# Fitting a nanobody to a HAD family hydrolase

Let's begin with the surface our nanobody covers. It belongs to a HAD family hydrolase from the Terrabacteria group, and it is a patch of loops and adjoining helices where aromatic rings and valines lie among lysines and exposed backbone.

Here is the target: MAYQGVILDVDGTLILSNNAHAEAWVEAFAEFGYEVKFTQVRPLIGMGGDQIIPKFVPGLSDQQGKGKQIADKRKELIINKFSKELTPTNGARELILKMQSVGLRLIIASSASSQELSVLLKAGHIDDLLSQDEATTSNDAESSKPAPDIVQAALDRLNIPASQVVMLGDTPYDIESANKAGVDVIALRCGGFDDDQLENAIAIYNDPADLLTQFDSSPLAIQAITTA

And here is the starting nanobody: QLQLVETGGGLVKPGGSLRLSCVVSGFTLSDSDMAWVRQAPGKELEWVSDIEGKSGEIYYADSVKGRFTISTDNAKNTLYLQMSSLKPEDTAVYYCARIDFSDDDPKTYWGQGTQVTVSS

Co-folded model of the target and the binder:
Amino acid sequence: MAYQGVILDVDGTLILSNNAHAEAWVEAFAEFGYEVKFTQVRPLIGMGGDQIIPKFVPGLSDQQGKGKQIADKRKELIINKFSKELTPTNGARELILKMQSVGLRLIIASSASSQELSVLLKAGHIDDLLSQDEATTSNDAESSKPAPDIVQAALDRLNIPASQVVMLGDTPYDIESANKAGVDVIALRCGGFDDDQLENAIAIYNDPADLLTQFDSSPLAIQAITTA
Amino acid sequence: QLQLVETGGGLVKPGGSLRLSCVVSGFTLSDSDMAWVRQAPGKELEWVSDIEGKSGEIYYADSVKGRFTISTDNAKNTLYLQMSSLKPEDTAVYYCARIDFSDDDPKTYWGQGTQVTVSS
Repeated sequence: MAYQGVILDVDGTLILSNNAHAEAWVEAFAEFGYEVKFTQVRPLIGMGGDQIIPKFVPGLSDQQGKGKQIADKRKELIINKFSKELTPTNGARELILKMQSVGLRLIIASSASSQELSVLLKAGHIDDLLSQDEATTSNDAESSKPAPDIVQAALDRLNIPASQVVMLGDTPYDIESANKAGVDVIALRCGGFDDDQLENAIAIYNDPADLLTQFDSSPLAIQAITTA
Repeated sequence: QLQLVETGGGLVKPGGSLRLSCVVSGFTLSDSDMAWVRQAPGKELEWVSDIEGKSGEIYYADSVKGRFTISTDNAKNTLYLQMSSLKPEDTAVYYCARIDFSDDDPKTYWGQGTQVTVSS
């Protein structure tokens, strides 16, 4: 099977940001009276506020009132505070360049908002390689991962059959979301989830550099060889 | 052990009022984050209001703001929800809840709920 497109997650896949998101959630919840622990939030990173908020406060929506204020505060903290500490995952830029050089179409599928995505791509030094015009974000979907909505939005914009698209992600939520949309996943360990949590991926690599080193034996190489 | 007991539900006409009470035991109300959460038939849980134990800060869902008032009587270990200008859309089982993040897993402690029915 030859892949024509790659759906890219950003947080934990291209940018070392999963801890920052968890810290931002802890601070946002605390501002509104919920003393949520880092260890409680960290395993949930990869989902959006529509999934995370009601897991801690039953029935609280991220669309209105206190829940929206928490979600907005978390976003503000990423953009204005934690973004300054972010670095790319090892080999992220080089892997993107390699995938582009072999003719793979790339699109982002991120649980972050469009505003956050802009900041994240700049922090990762990849904003020149990936256009916001070829991204789907929380602004494009009704439900975040693990719901299929964001992956389906990415497929619709690629206009490539799901069987010819693979997702690059780092969380069990990426895998569940993509699988529900009929898309296979290549998973990366650098997001901090263990192999048991990533077991339904078709392949697992340590980080983008590891995948790049093994590119010719990876699922992406069959696609790369045949696209001339 | 930890208990939450709601009372005060019932049948009321649109525009009417009810006061729900939640008597708690096994923990200190004034140190606890307390919430009212409701569930209409066939619907998901809807957070209604909460009060922070330590600060006393109060929040409401947009759907009830201006019509419902949350309060506590710490001497009686009782949480209240005063509901006025009730609408058919307020029909639900109303739960008193304590939200606790102190353990490794976040926990919500629930009462049994009290039915509120707003009907002509």

All the structures and verdicts that follow are computed, and none comes from an experiment. Residues are numbered sequentially along each chain, without an antibody numbering scheme.

At the outset, the binder's CDR2 meets target Phe32, Gly33, Tyr34 and Lys66, while CDR3 lies over target Tyr34 to Gln40 and Phe56 to Pro58. Each trial makes one change in the binder and is compared with the baseline, the best design so far.

## Trial 1: D104G

Asp104, in CDR3, only grazes target Gln40. Glycine here is predicted to be very harmful, leaving no reliable binding pose. So faint a contact cannot explain that; perhaps the loop becomes too flexible or misses the charge.

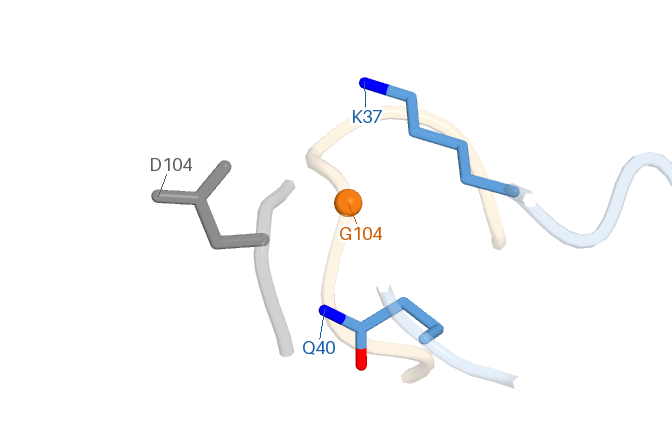
D104G near target Lys37 and Gln40, with the old side chain gray, the new residue orange and target residues blue. Only one of the repeated predictions is pictured each time, with dashes for its possible hydrogen bonds; the description keeps to bonds found in a majority of the models.

## Trial 2: E52R

Over in CDR2, Glu52 rests against target Gly33 and hydrogen-bonds to its backbone. Reversing the charge is predicted to be harmful. Arginine touches target Gly33 and Tyr34, and binder Lys54 gains a salt bridge to target Glu35, but the hydrogen bond is gone. A positive charge may sit poorly near target Lys66.

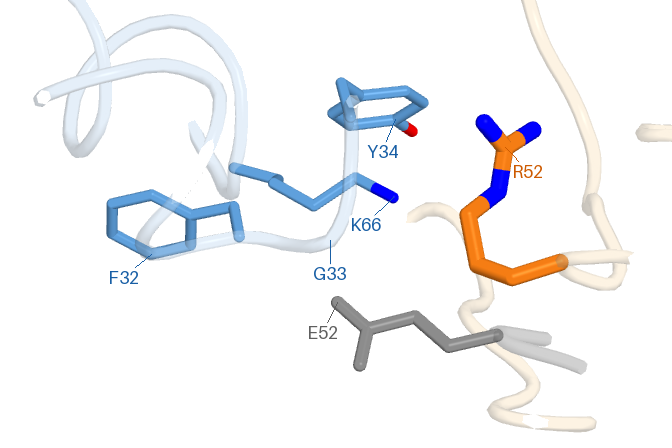
E52R with target Phe32, Gly33, Tyr34 and Lys66.

## Trial 3: I99L

Ile99 in CDR3 leans on target Val57. Its isomer leucine is predicted to be helpful, and joins the baseline. Leu99 keeps that contact and also reaches target Tyr34, so branching farther from the backbone probably fits this hydrophobic spot better.

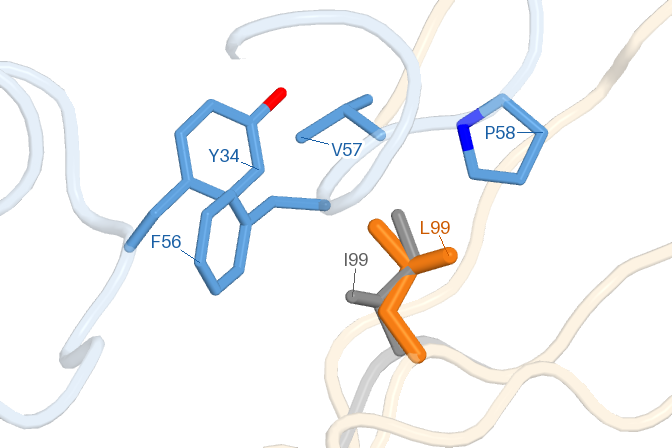
I99L with target Tyr34, Phe56, Val57 and Pro58.

## Trial 4: S102Y

Ser102, also in CDR3, hydrogen-bonds through its backbone to target Lys37. Tyrosine is predicted to be harmful. The bond survives, so the contacts don't explain the loss, though the ring may be awkward for the loop.

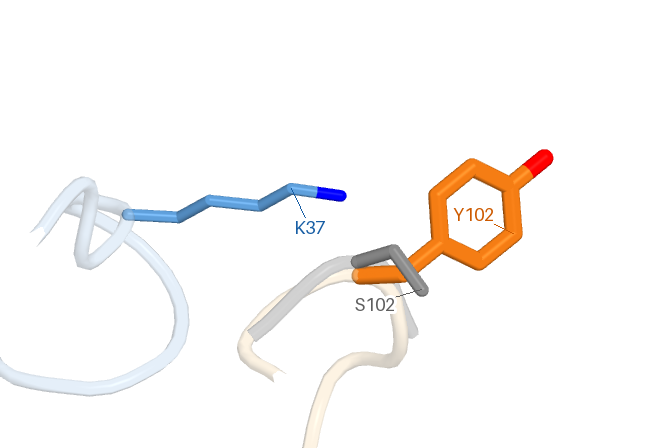
S102Y beside target Lys37.

## Trial 5: F101R

Next door, Phe101 nestles among target Tyr34, Glu35, Val36 and Phe56, and its backbone bonds to target Gln40. Arginine is predicted to be severely harmful. The binder can no longer be placed with confidence, plausibly because a charge now occupies a largely nonpolar site.

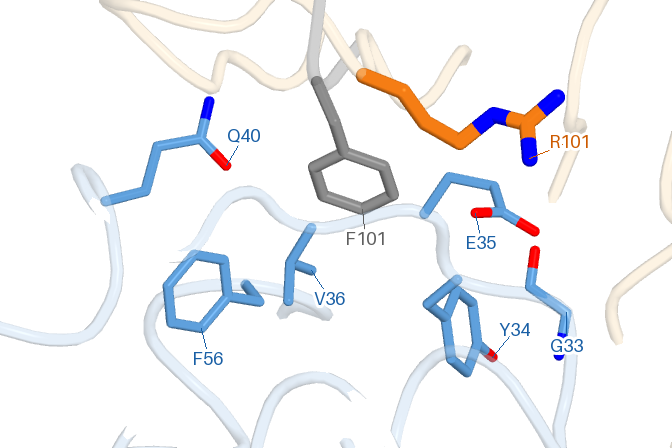
F101R laid onto the baseline pose, near target Tyr34, Val36 and Phe56.

## Trial 6: L99P

We return to Leu99, which touches target Tyr34 and Val57. Proline, the prediction says, is very harmful, and no dependable pose emerges. It likely gives up leucine's reach while constraining the CDR3 backbone.

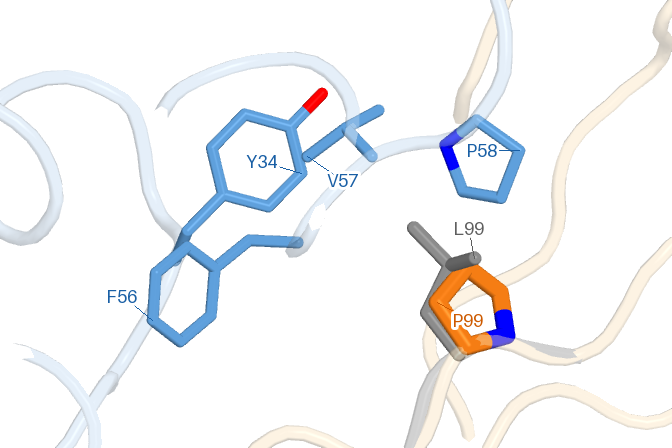
L99P laid onto the baseline pose, near target Tyr34 and Val57.

## Trial 7: D50G

Asp50 in CDR2 makes a hydrogen bond to target Tyr34 and a salt bridge with target Lys66. Removing its side chain is predicted to be highly harmful. The pose becomes uncertain, presumably because one carboxylate was holding two separate stretches of the target.

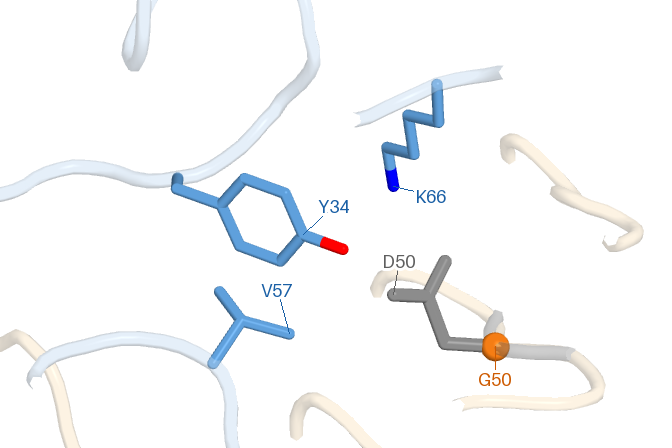
D50G laid onto the baseline pose, near target Tyr34, Val57 and Lys66.

## Trial 8: E52D

In the current baseline, Glu52 has a salt bridge with target Lys66 as well as its contacts with target Gly33. Shortening it to aspartate is predicted to be helpful, and we carry it forward. Yet Asp52 merely brushes Gly33, so the contacts don't account for the gain.

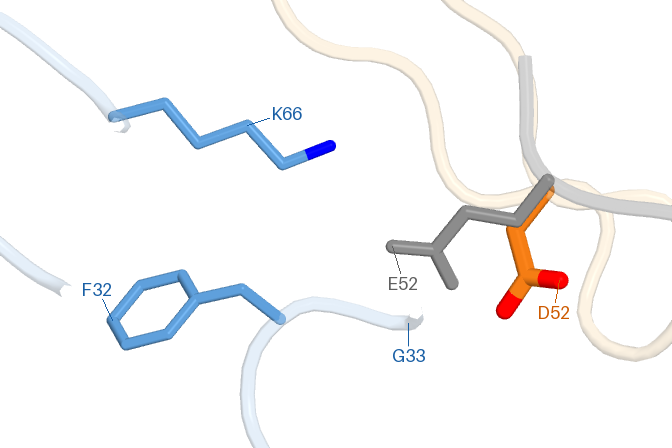
E52D with target Phe32, Gly33 and Lys66.

## Trial 9: L99F

Now a ring replaces Leu99, against target Tyr34 and Val57. This is predicted to be harmless but no better, so leucine stays. Phenylalanine keeps both partners and adds target Pro58, which suggests room for extra bulk with little reward for it.

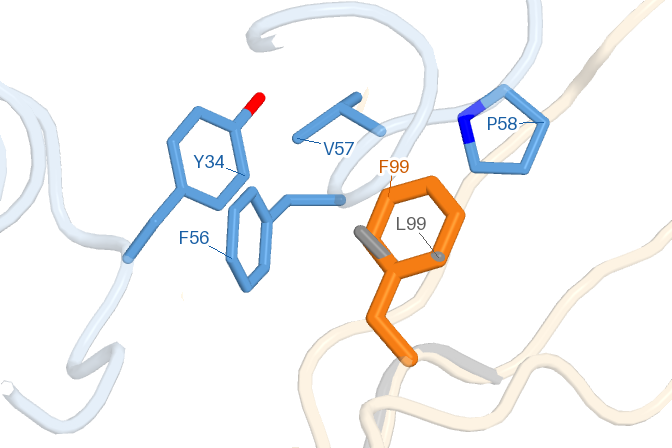
L99F with target Tyr34, Phe56, Val57 and Pro58.

## Trial 10: Y59T

Tyr59 in CDR2 lies against target Phe32 and Lys66. Threonine is predicted to be very harmful, with no trustworthy pose remaining. It is probably too short to replace the ring's broad face.

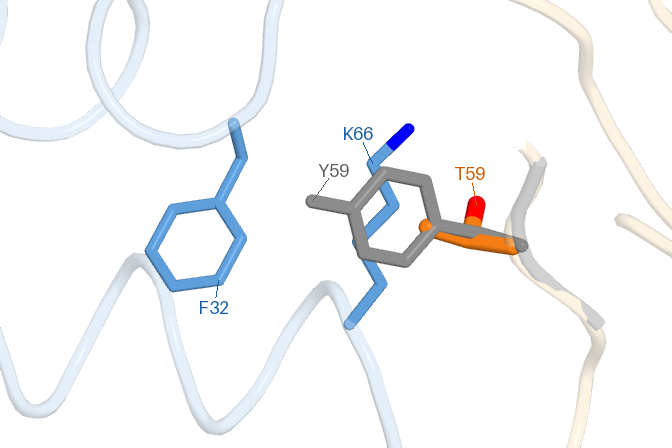
Y59T laid onto the baseline pose, near target Phe32 and Lys66.

## Trial 11: F101Q

Back at Phe101, among target Tyr34, Glu35, Val36 and Phe56, what about uncharged glutamine? It is predicted to be severely harmful, and the binder has no settled placement. Arginine's charge, then, seems not to be the whole story.

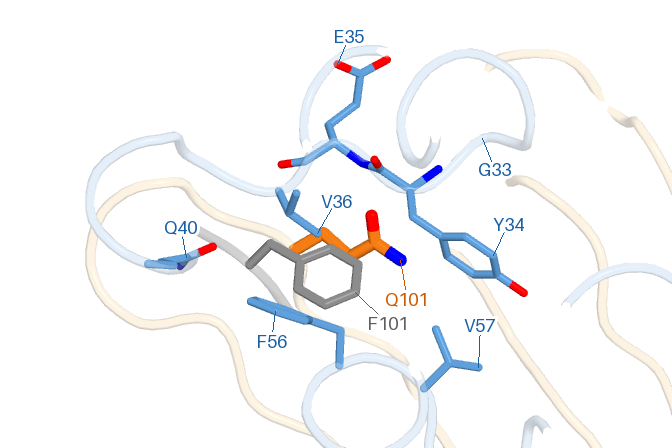
F101Q laid onto the baseline pose, near target Tyr34, Val36 and Phe56.

## Trial 12: F101T

The same ring, with the same target neighbours, now gives way to small, branched threonine. Again the change is predicted to be very harmful, and the pose is unresolved. All three replacements lose a large nonpolar surface, the likeliest common cause.

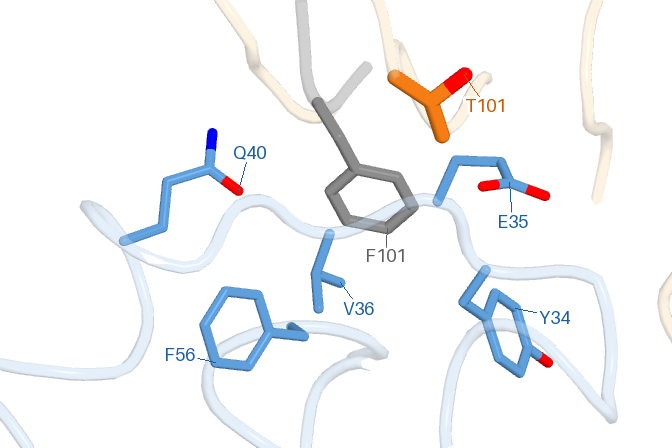
F101T laid onto the baseline pose, near target Tyr34, Val36 and Phe56.

## Trial 13: E57K

Glu57 in CDR2 has no lasting contact with the target. Lysine is predicted to be neutral, and the baseline stands. Lys57 finds no steady partner either, although binder Asp52 settles against target Gly33. Position 57 is probably too remote for its charge to matter.

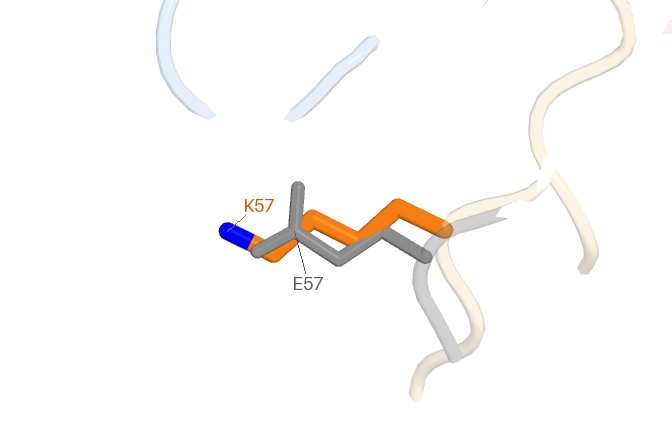
E57K, with no target residue close enough to draw.

## Trial 14: D33N

In CDR1, the binder's Asp33 lightly touches the target's Gly33. Swapping acid for amide is predicted to be helpful, and the baseline takes it up. Asn33 hydrogen-bonds to that glycine's backbone, likely because an amide can donate to a carbonyl oxygen, which a carboxylate cannot.

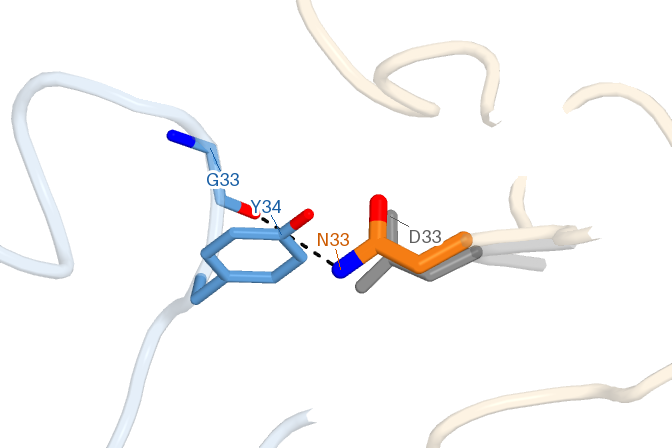
D33N with target Gly33 and Tyr34.

## Trial 15: D105N

The same swap comes to Asp105 in CDR3, which skims target Gln40. Here it is predicted to be harmless, without benefit, and is not kept. Asparagine makes the same faint contact, so this charge appears dispensable.

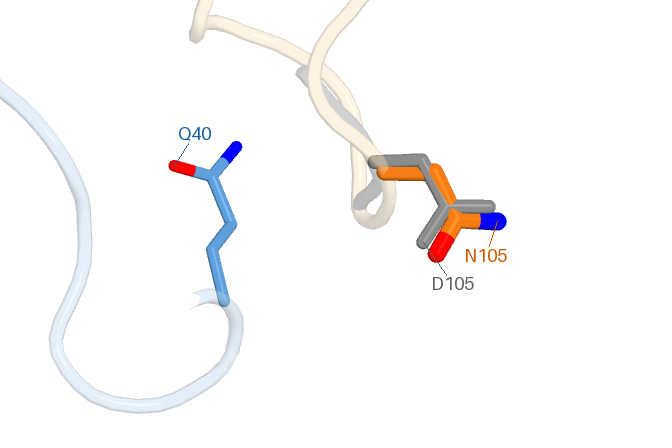
D105N beside target Gln40.

## Trial 16: D104E

Asp104, just within reach of target Gln40, grows by one carbon. The predicted effect is neutral, so aspartate remains. Glutamate touches Gln40 just as lightly, and may preserve the charge or backbone restraint that glycine loses.

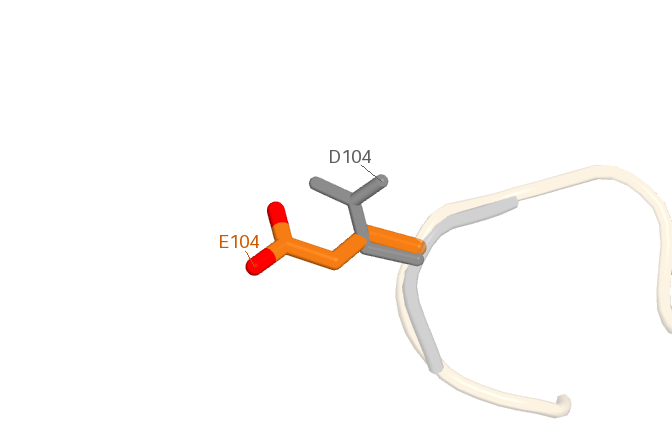
D104E, with no target residue near enough to be shown.

## Trial 17: D52E

Asp52, brushing target Gly33, goes back to glutamate, now with binder Asn33 present. The reversal is predicted to be harmless but no improvement, and Asp52 stays. Glutamate contacts target Phe32 and Gly33 and forms a salt bridge with target Lys66. Aspartate's earlier advantage may depend on the residue at binder position 33.

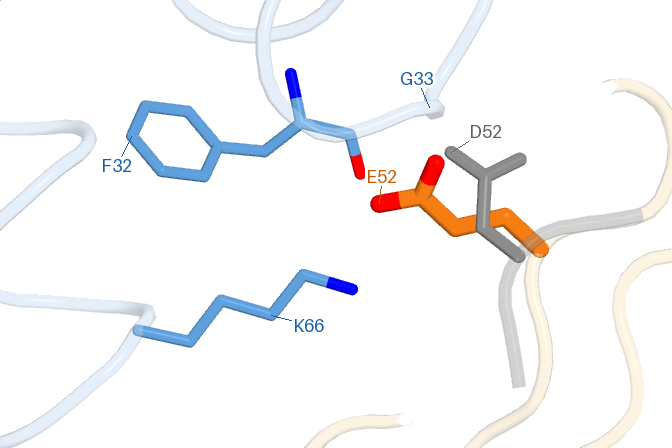
D52E with target Phe32, Gly33 and Lys66.

## D33N + E52D + I99L

Our best design combines these three changes. It is predicted to be far better than the start, with a confidently modelled interface.

Its sequence is: QLQLVETGGGLVKPGGSLRLSCVVSGFTLSDSNMAWVRQAPGKELEWVSDIDGKSGEIYYADSVKGRFTISTDNAKNTLYLQMSSLKPEDTAVYYCARLDFSDDDPKTYWGQGTQVTVSS

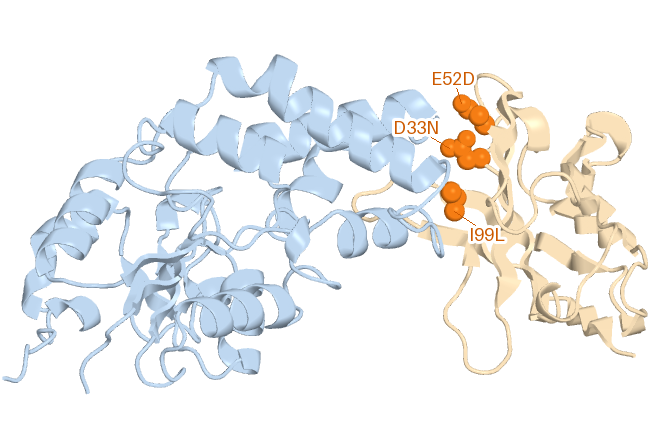
The final complex, with the target pale blue, the binder pale orange and the side chains of D33N + E52D + I99L as orange spheres.

So what does this target want? The predictions favor aromatic rings at binder positions 101 and 59, the first among target Tyr34, Val36 and Phe56, the second against target Phe32 and Lys66. They favor binder Asp50 bridging target Tyr34 and Lys66, leucine or phenylalanine at 99, and an amide at 33 facing the target backbone. With that amide present, either acid serves at 52.

The binder's framework Trp47 and Trp110, along with Thr108, cover the target loop from Pro58 to Leu60, and binder Asp103 and Pro106 meet target Gln40, though none of these is varied here.

The predictions disfavor polar replacements for the two rings, glycine at 50 or 104, proline at 99, arginine at 52 and tyrosine at 102. The charge changes at 57 and 105, where the binder has little or no contact with the target, appear to be tolerated.